Interviewer: The target is an EthD domain-containing protein from Herpotrichiellaceae. The site is largely a helical surface where leucines and a proline lie among lysines, so a binder has to cover greasy side chains while accommodating positive charges right beside them. The binder is a 90-residue miniprotein.

The target sequence is: MAPVRIYALITKSGELSDEEFHRYWSQEHPKVWLNIEAVKLHITFYSQFHVDKQAQTGLSPLGVPLGQFDGVAIMEADSLETFLEVYQGKDFLKVVLPDEQKFIDHDKSFVMFGHQEDKKVGGEVLVNI

The starting binder is: EVSARLDEPDSEVELPVHFPDMDPDEIVAIKVLRDDGKIYIAAKDLKTGKMRLLAQAPVDPDKPVDVVVSYKDRKYEVKVDGKKLKVRNN

Co-folded model of the target and the binder:
């Protein structure tokens, strides 16, 4: 059984400032998401990548095309089937989705499923070179 | 428009629908969940899988609940027992 890696590319709600988005997502949303029983059972890894808009401001005048996402939620589950059980459960609709709608623009956010291949971790190269 | 009647207090329905104002290739499922004294109405885009909670409201546990969902000018309208609910925009 091969685990799946899930990347959710998140665009913030237009109703929030960057600061409000990052604070809510960092400090409040995990309390909602991680207390869902299906998440406790099936999500084996959960991490958040917060885009640093301030660090990126110097790149735009140089013509570097900047991404439009505000963050990436990174997850693992034992299978796509077990991940979909989280998404299809009534707690997702009743609890998770309303919470996400406070800070995520779902029309401009996307999910990708795949497998993670690590090539170097810390100082250790994991492939033959 | 699409309508549903939920007689049981812990029940749900899912209704595939193509509303007239949608693009020709758009199709959604309207999901109605009645649970724990409330009713929840969501739309799932069947091409992309994106789901959006449209509205929720308390309901009388001892009575059937009628839900009507319509779509016009790129916006949903939700009525529960004839009463228009505030629709969430995200």
């Amino acid at each position: 059984m091969a685990p799946v890696r899930i990347y959710a590319l998140i665009t913030k709600s237009g109703e929030l400032s960057d600061e409000e988005f990052h604070r809510y997502w960092s400090q409040e949303h995990p309390k909602v998401w991680l207390n869902i029983e299906a998440v406790k059972l099936h999500i084996t890894f959960y991490s958040q990548f917060h885009v640093d808009k301030q660090a990126q401001t110097g790149l735009s005048p140089l013509g570097v095309p900047l991404g439009q996402f505000d963050g990436v939620a990174i997850m693992e589950a034992d299978s796509l089937e077990t991940f979909l059980e989280v998404y299809q459960g009534k707690d997702f609709l009743k609890v998770v989705l309303p919470d996400e709608q406070k800070f995520i623009d779902h029309d401009k956010s996307f999910v990708m499923f795949g497998h993670q291949e690590d090539k170097k971790v810390g100082g250790e190269v994991l492939v033959n070179i | 428009e699409v309508s549903a009647r939920l007689d049981e207090p812990d029940s749900e329905v899912e209704l595939p629908v193509h509303f007239p104002d949608m693009d020709p290739d758009e199709i959604v499922a309207i999901k109605v969940l009645r649970d724990d004294g409330k009713i929840y109405i969501a739309a799932k885009d069947l091409k992309t899988g994106k789901m959006r909670l449209l509205a929720q409201a308390p309901v009388d546990p001892d009575k059937p609940v009628d839900v009507v969902v319509s779509y016009k000018d790129r916006k949903y309208e939700v009525k529960v027992d004839g009463k228009k609910l505030k629709v969430r925009n995200n």

How do the two meet?

Designer: All the structures and outcomes here come from computational prediction, and real binding may differ. The binder lays its strands against the helical surface. Its L33, Y40, M51 and L53 cover a patch that includes the target's L93, K94, L97 and P98, while its D35 pairs with the target's K90 and K94. Each variant is compared with the baseline, the best design up to that point.

Interviewer: Is predicted binding preserved, improved or reduced following K50S?

Designer: Preserved, and the baseline stays. On the binder's fifth strand, K50 hydrogen-bonds to the backbone of the target's H106 and S109 and rests against F110. The much shorter serine only grazes H106, while the binder's A42 picks up contact with the target's L93. The lysine's bonds appear dispensable here, or their loss is offset.

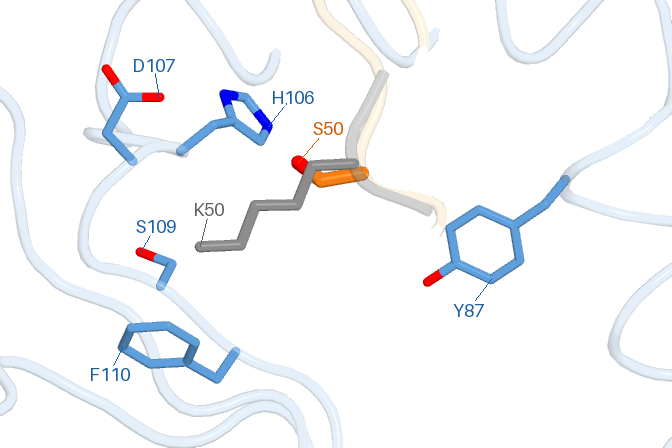
K50S beside the target's H106, S109 and F110, with the old side chain in gray, the new one in orange and target residues in blue. Dashes in these pictures mark polar contacts in a single prediction; a bond that most other predictions lack is treated as absent in the text.

Interviewer: Is binding expected to be preserved in the D35E variant?

Designer: No, it's reduced, so D35 stays. From the third strand, the aspartate forms salt bridges with the target's K90 and K94. With glutamate, the binder's placement becomes uncertain. The charge is the same, which suggests that the extra methylene puts the carboxylate in a poorer position between the lysines.

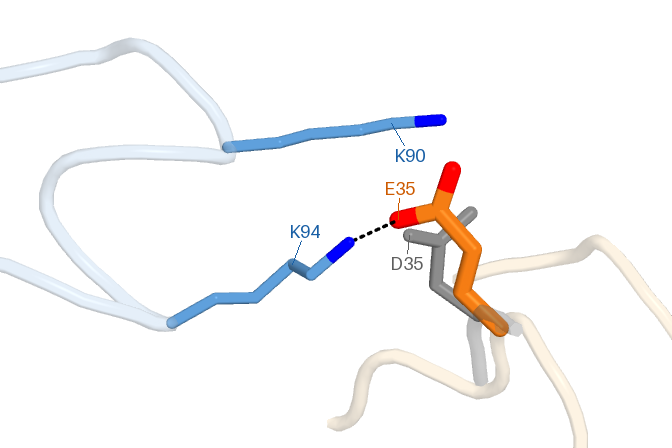
D35E with the target's K90 and K94.

Interviewer: Compare the L53F variant with the baseline. Which is predicted to bind more tightly?

Designer: The L53F variant, which becomes the baseline. On the fifth strand, leucine touches the target's L93, L97 and P98, and its backbone hydrogen-bonds to Q101. Phenylalanine keeps all of that except L93, which the binder's A42 and M51 now cover. The binder's D36 also gains a salt bridge to the target's K94. A flat ring suits a leucine and proline surface, and it may let the neighboring residues settle more closely.

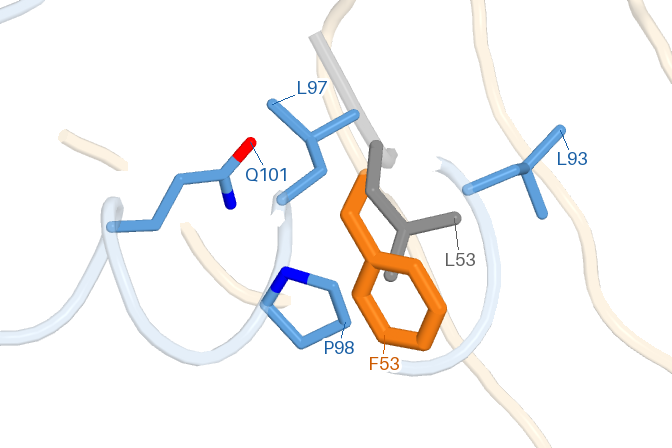
L53F with the target's L93, L97, P98 and Q101.

Interviewer: Does the K50Y variant gain or lose predicted affinity?

Designer: It loses a great deal and is dropped. The lysine reaches the backbone of the target's H106 and S109, whereas tyrosine leaves the complex with no reliable arrangement. Since serine is tolerated, lost hydrogen bonds are unlikely to be the whole cause. A bulky, rigid ring may simply not fit beside that part of the target.

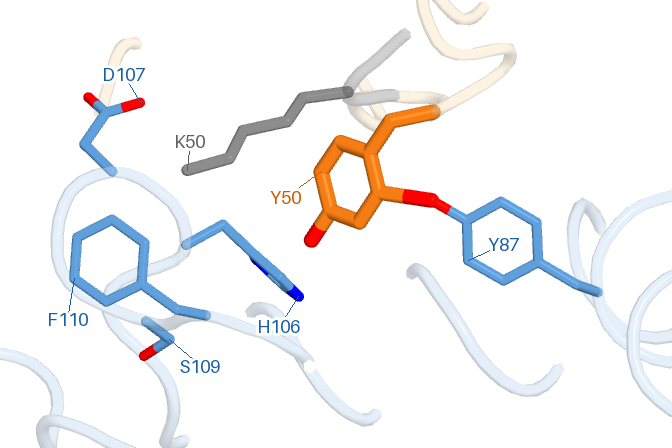
K50Y near the target's H106, S109 and F110.

Interviewer: Following R52K, is modelled binding preserved, improved or reduced?

Designer: Preserved, with no change of baseline. Although it lies between the binder's M51 and F53, R52 only brushes the target's L97 and Q101, and lysine does the same. Neighbors along a strand point to opposite faces, which probably explains its small role.

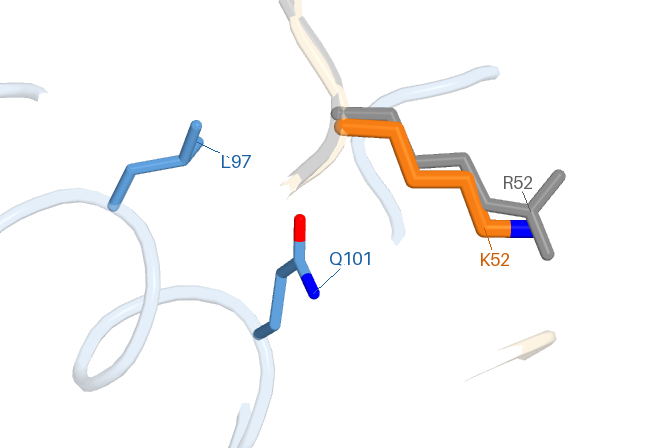
R52K near the target's L97 and Q101.

Interviewer: Does predicted binding hold up in the L33W variant?

Designer: No, it falls sharply, and leucine stays. On the third strand, L33 lies against the target's K90 and K94. Lysine has a hydrocarbon stem beneath its charged tip, so leucine is a reasonable partner. With tryptophan the docking is no longer dependable, probably because the double ring is too large for the space.

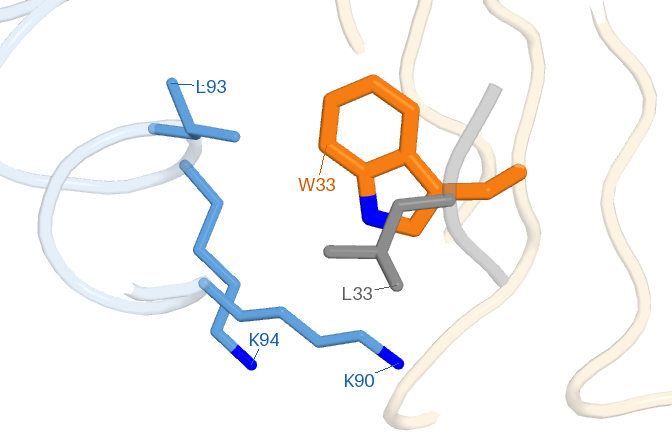
L33W with the target's K90, L93 and K94.

Interviewer: Between the Y40D variant and the baseline, which should bind more tightly?

Designer: The baseline, by a wide predicted margin. Y40, on the fourth strand, covers the target's L93 and K94. Aspartate might look attractive near a lysine, but it yields no trustworthy binding geometry. The likely cost is removing a broad ring and putting a charge next to the target's leucine.

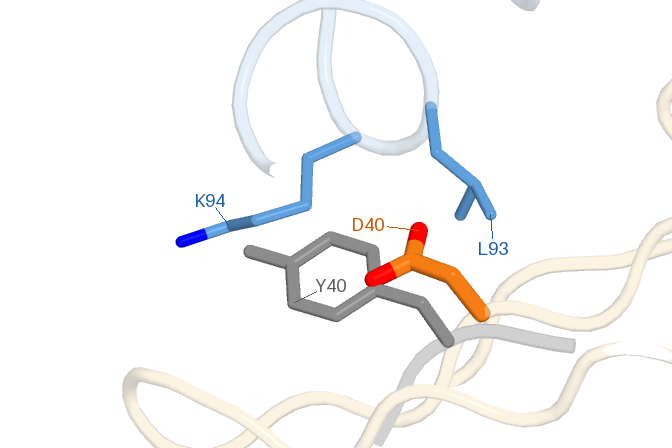
Y40D with the target's L93 and K94.

Interviewer: Is the R88Y variant expected to gain or lose affinity?

Designer: Neither; it's conserved, and the baseline stands. R88 sits in a loop near the binder's C-terminus and skims the target's P98, Q101 and K102. Tyrosine makes only glancing contact with Q101. Neither side chain seems to settle onto that surface.

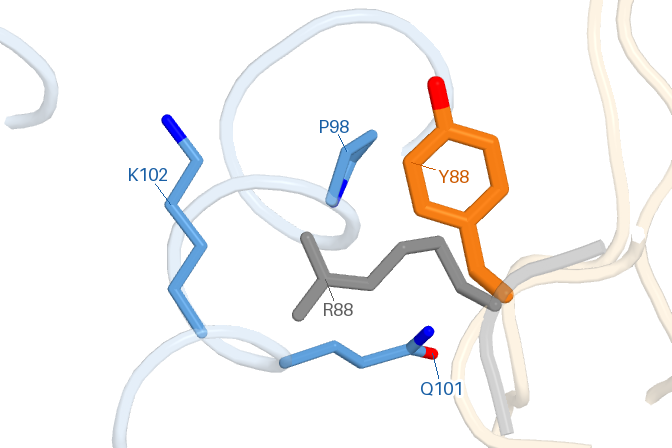
R88Y near the target's P98, Q101 and K102.

Interviewer: What about Y40R? Is binding preserved, improved or reduced in the prediction?

Designer: Greatly reduced, so it isn't kept. The tyrosine's contacts with the target's L93 and K94 give way to a poorly defined complex. Arginine brings positive charge toward a lysine, but with aspartate also faring badly, the shared problem is probably replacing a neutral ring with a charged group.

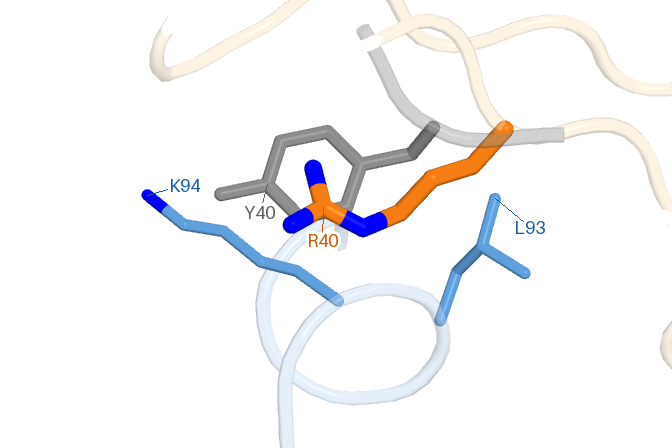
Y40R with the target's L93 and K94.

Interviewer: Is computed binding preserved in the Y40H variant?

Designer: No, it's reduced, though less than with the charged replacements. Histidine still lies against the target's L93 and K94, but the salt bridge from the binder's D36 to K94 disappears. A smaller, more polar ring seems to do only part of the job, perhaps holding that lysine less well. Tyrosine stays.

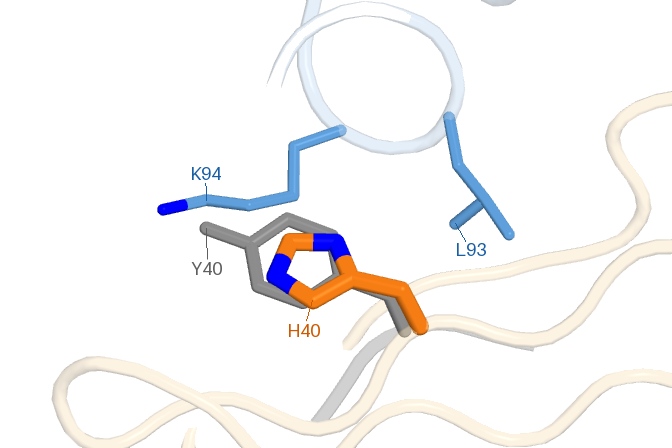
Y40H with the target's L93 and K94.

Interviewer: Compare the N90V variant with the baseline. Which has the tighter predicted binding?

Designer: Neither; they look equivalent, and the baseline is retained. The binder's last residue just grazes the target's Q101 as asparagine, and E15 and Q101 as valine. Such light contact at a chain end probably buries too little surface to matter.

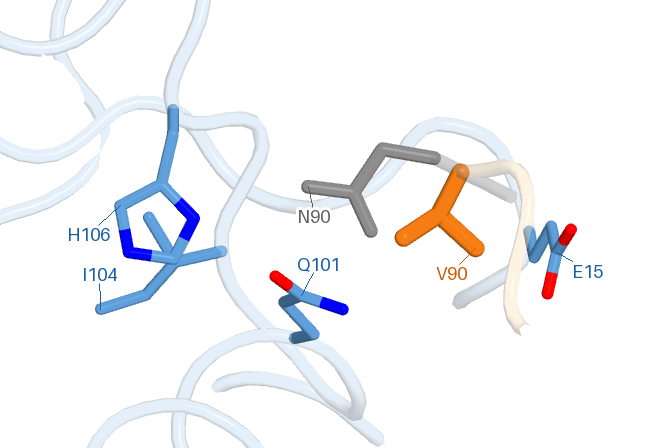
N90V near the target's E15, Q101, I104 and H106.

Interviewer: And next door, does N89K gain or lose modelled affinity?

Designer: Neither, so asparagine stays. In this baseline, the binder's N89 has no consistent contact with the target. Lysine reaches far enough to brush the target's Q101, but its charge finds no steady partner.

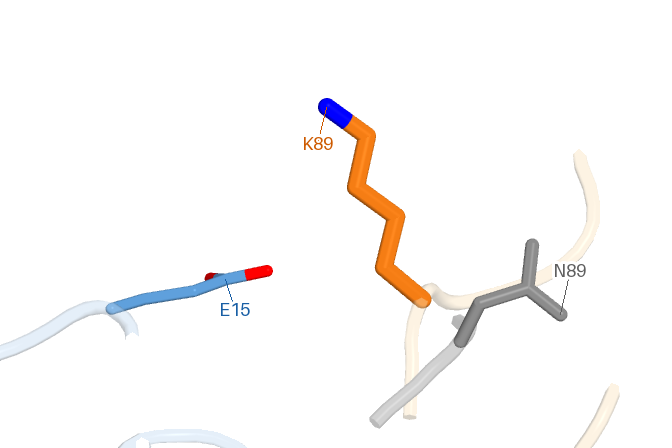
N89K near the target's E15.

Interviewer: Is predicted binding preserved, improved or reduced following F53Y?

Designer: Reduced, and phenylalanine is kept. Both rings lie against the target's L97 and P98, and both residues make the backbone hydrogen bond to Q101, so the contacts don't explain the drop. One possibility is that the added hydroxyl is partly shielded from water without gaining a partner.

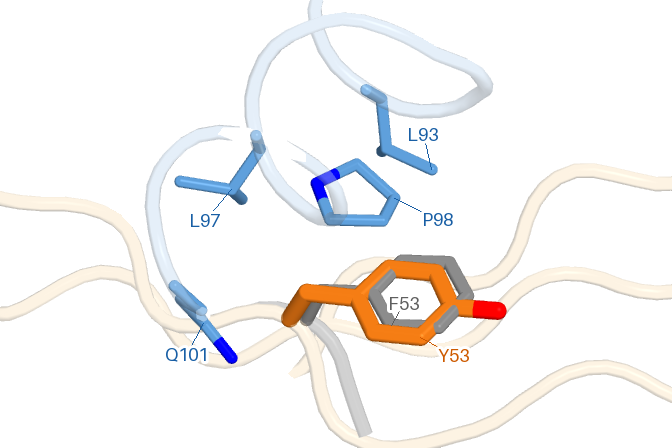
F53Y with the target's L93, L97, P98 and Q101.

Interviewer: Would you expect binding to be preserved in the R88M variant?

Designer: Preserved and greatly improved in the prediction, making this the new baseline. Where arginine only skims the surface, methionine nestles against the target's P98 and Q101, and the binder's N89 gains a hydrogen bond to Q101. Removing a positive charge near the target's K102 could help, but tyrosine removes it too without benefit. The likelier explanation is that a flexible, nonpolar side chain can mold itself to this spot.

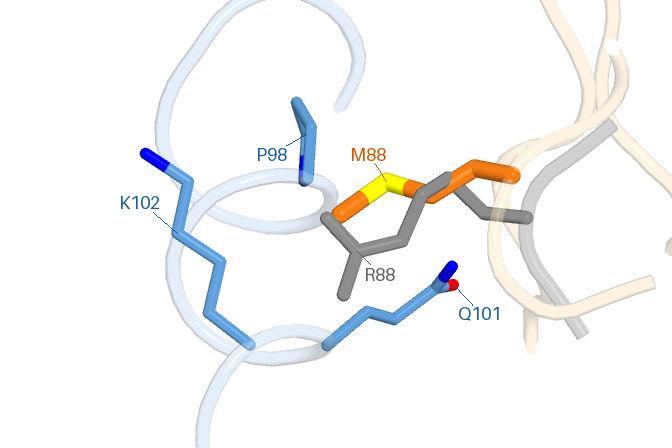
R88M with the target's P98, Q101 and K102.

Interviewer: Which is modelled to bind more tightly, the D23P variant or that baseline?

Designer: They come out about level, so D23 remains. It lies in a binder loop, and neither aspartate nor proline holds any contact with the target. The binder's M51 loses its contact with the target's L97, with no evident cost.

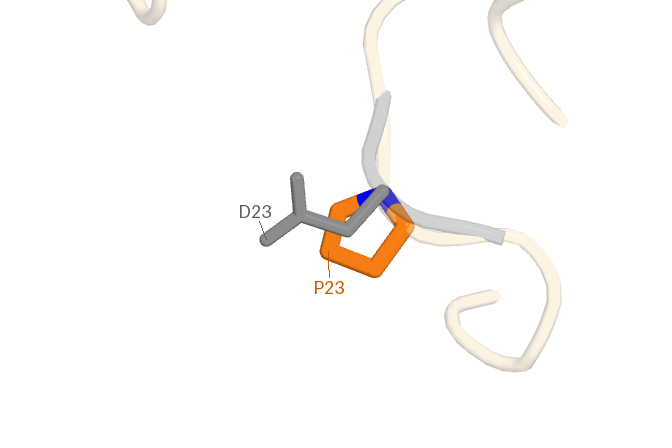
D23P, with no target residue close enough to be drawn.

Interviewer: Explain whether the D66E variant gains or loses predicted affinity.

Designer: Neither; affinity is conserved and the baseline is unchanged. Position 66, on the binder's sixth strand, doesn't engage the target with either residue. The same swap is harmful at position 35, presumably because length matters much more when a carboxylate has partners to meet.

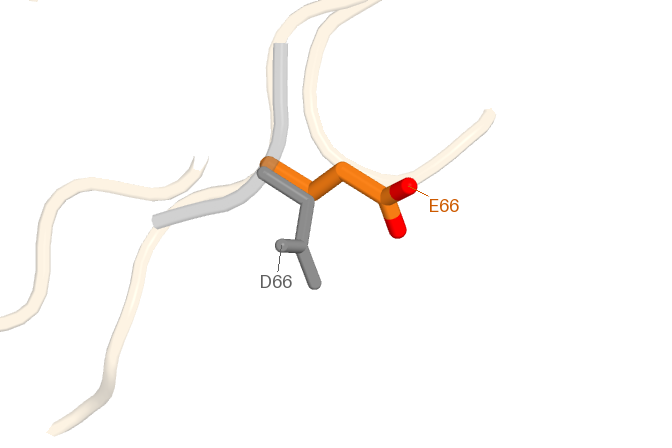
D66E, with no target residue near enough to show.

Interviewer: F53L restores the original leucine, now alongside M88. Is modelled binding preserved, improved or reduced?

Designer: Reduced by a large margin, so F53 stays. Leucine keeps the contacts with the target's L97 and P98 and the backbone bond to Q101, and it regains L93. The binder's A42 loses L93, while its D35 presses closer to the target's K94. Those shifts alone don't account for so large a drop. Still, phenylalanine outdoes leucine with either arginine or methionine at position 88, suggesting that the ring's shape fits better.

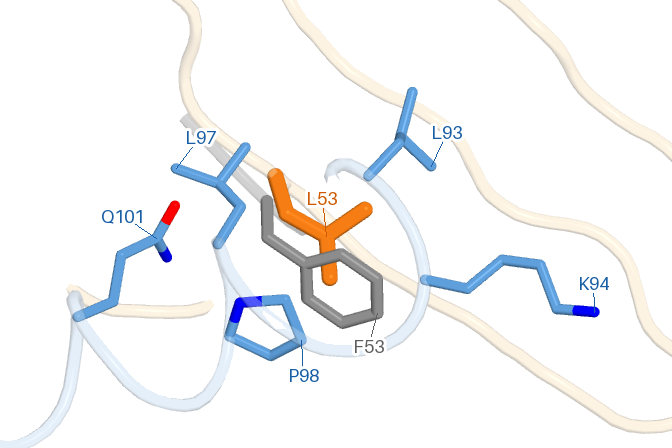
F53L with the target's L93, K94, L97, P98 and Q101.

Interviewer: Is predicted binding preserved in the I27E variant?

Designer: Yes, essentially, and the baseline holds. This binder loop position makes no lasting contact with the target as isoleucine or glutamate, so the new charge has no partner there. The contact between the binder's M51 and the target's L97 again disappears without an apparent penalty.

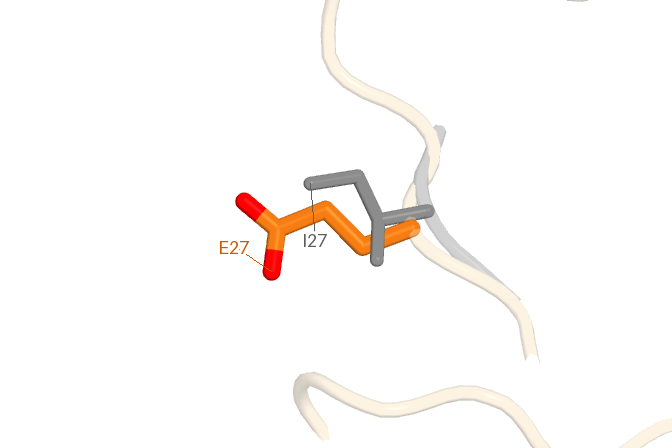
I27E, with no target residue within drawing range.

Interviewer: Which design comes out best overall?

Designer: The one carrying L53F and R88M. It is predicted to bind far better than the starting design, and its interface is modelled with confidence.

Its sequence is: EVSARLDEPDSEVELPVHFPDMDPDEIVAIKVLRDDGKIYIAAKDLKTGKMRFLAQAPVDPDKPVDVVVSYKDRKYEVKVDGKKLKVMNN

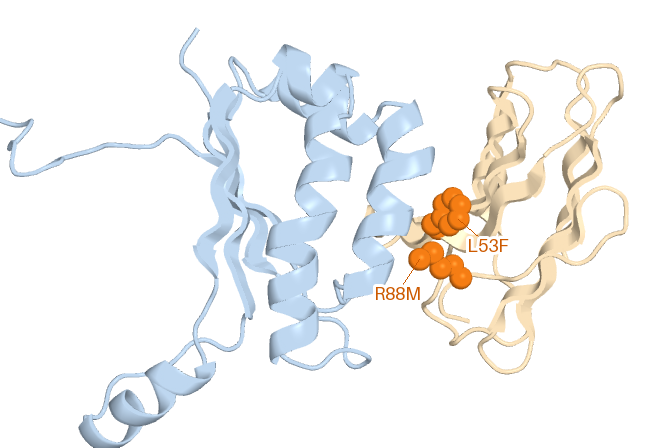
The whole final complex, with the target in pale blue, the binder in pale orange and the side chains that differ from the start as orange spheres.

Interviewer: So what does this target want from a binder?

Designer: The predictions favor well-fitted nonpolar cover along the helical surface, with acidic groups at the lysine tips. On the binder, that means phenylalanine at 53 over the target's L97 and P98, and flexible methionine at 88 against P98 and Q101. The backbone of binder residue 53 and the neighboring loop's N89 supply hydrogen bonds to Q101. Tyrosine at binder position 40 covers the target's L93 and K94, with the binder's A42 and M51 also meeting L93. The target's K90 and K94 are best served by leucine at 33 and a short aspartate at 35, with the binder's D36 also pairing with K94.

The predictions argue against large rings at binder positions 33 and 50, a charge or histidine at 40, a longer acid at 35, and leucine or tyrosine at 53. The mutations tried at binder positions 23, 27, 52, 66, 89 and 90 make little difference, so the expected gains lie where a side chain can fit closely against the target.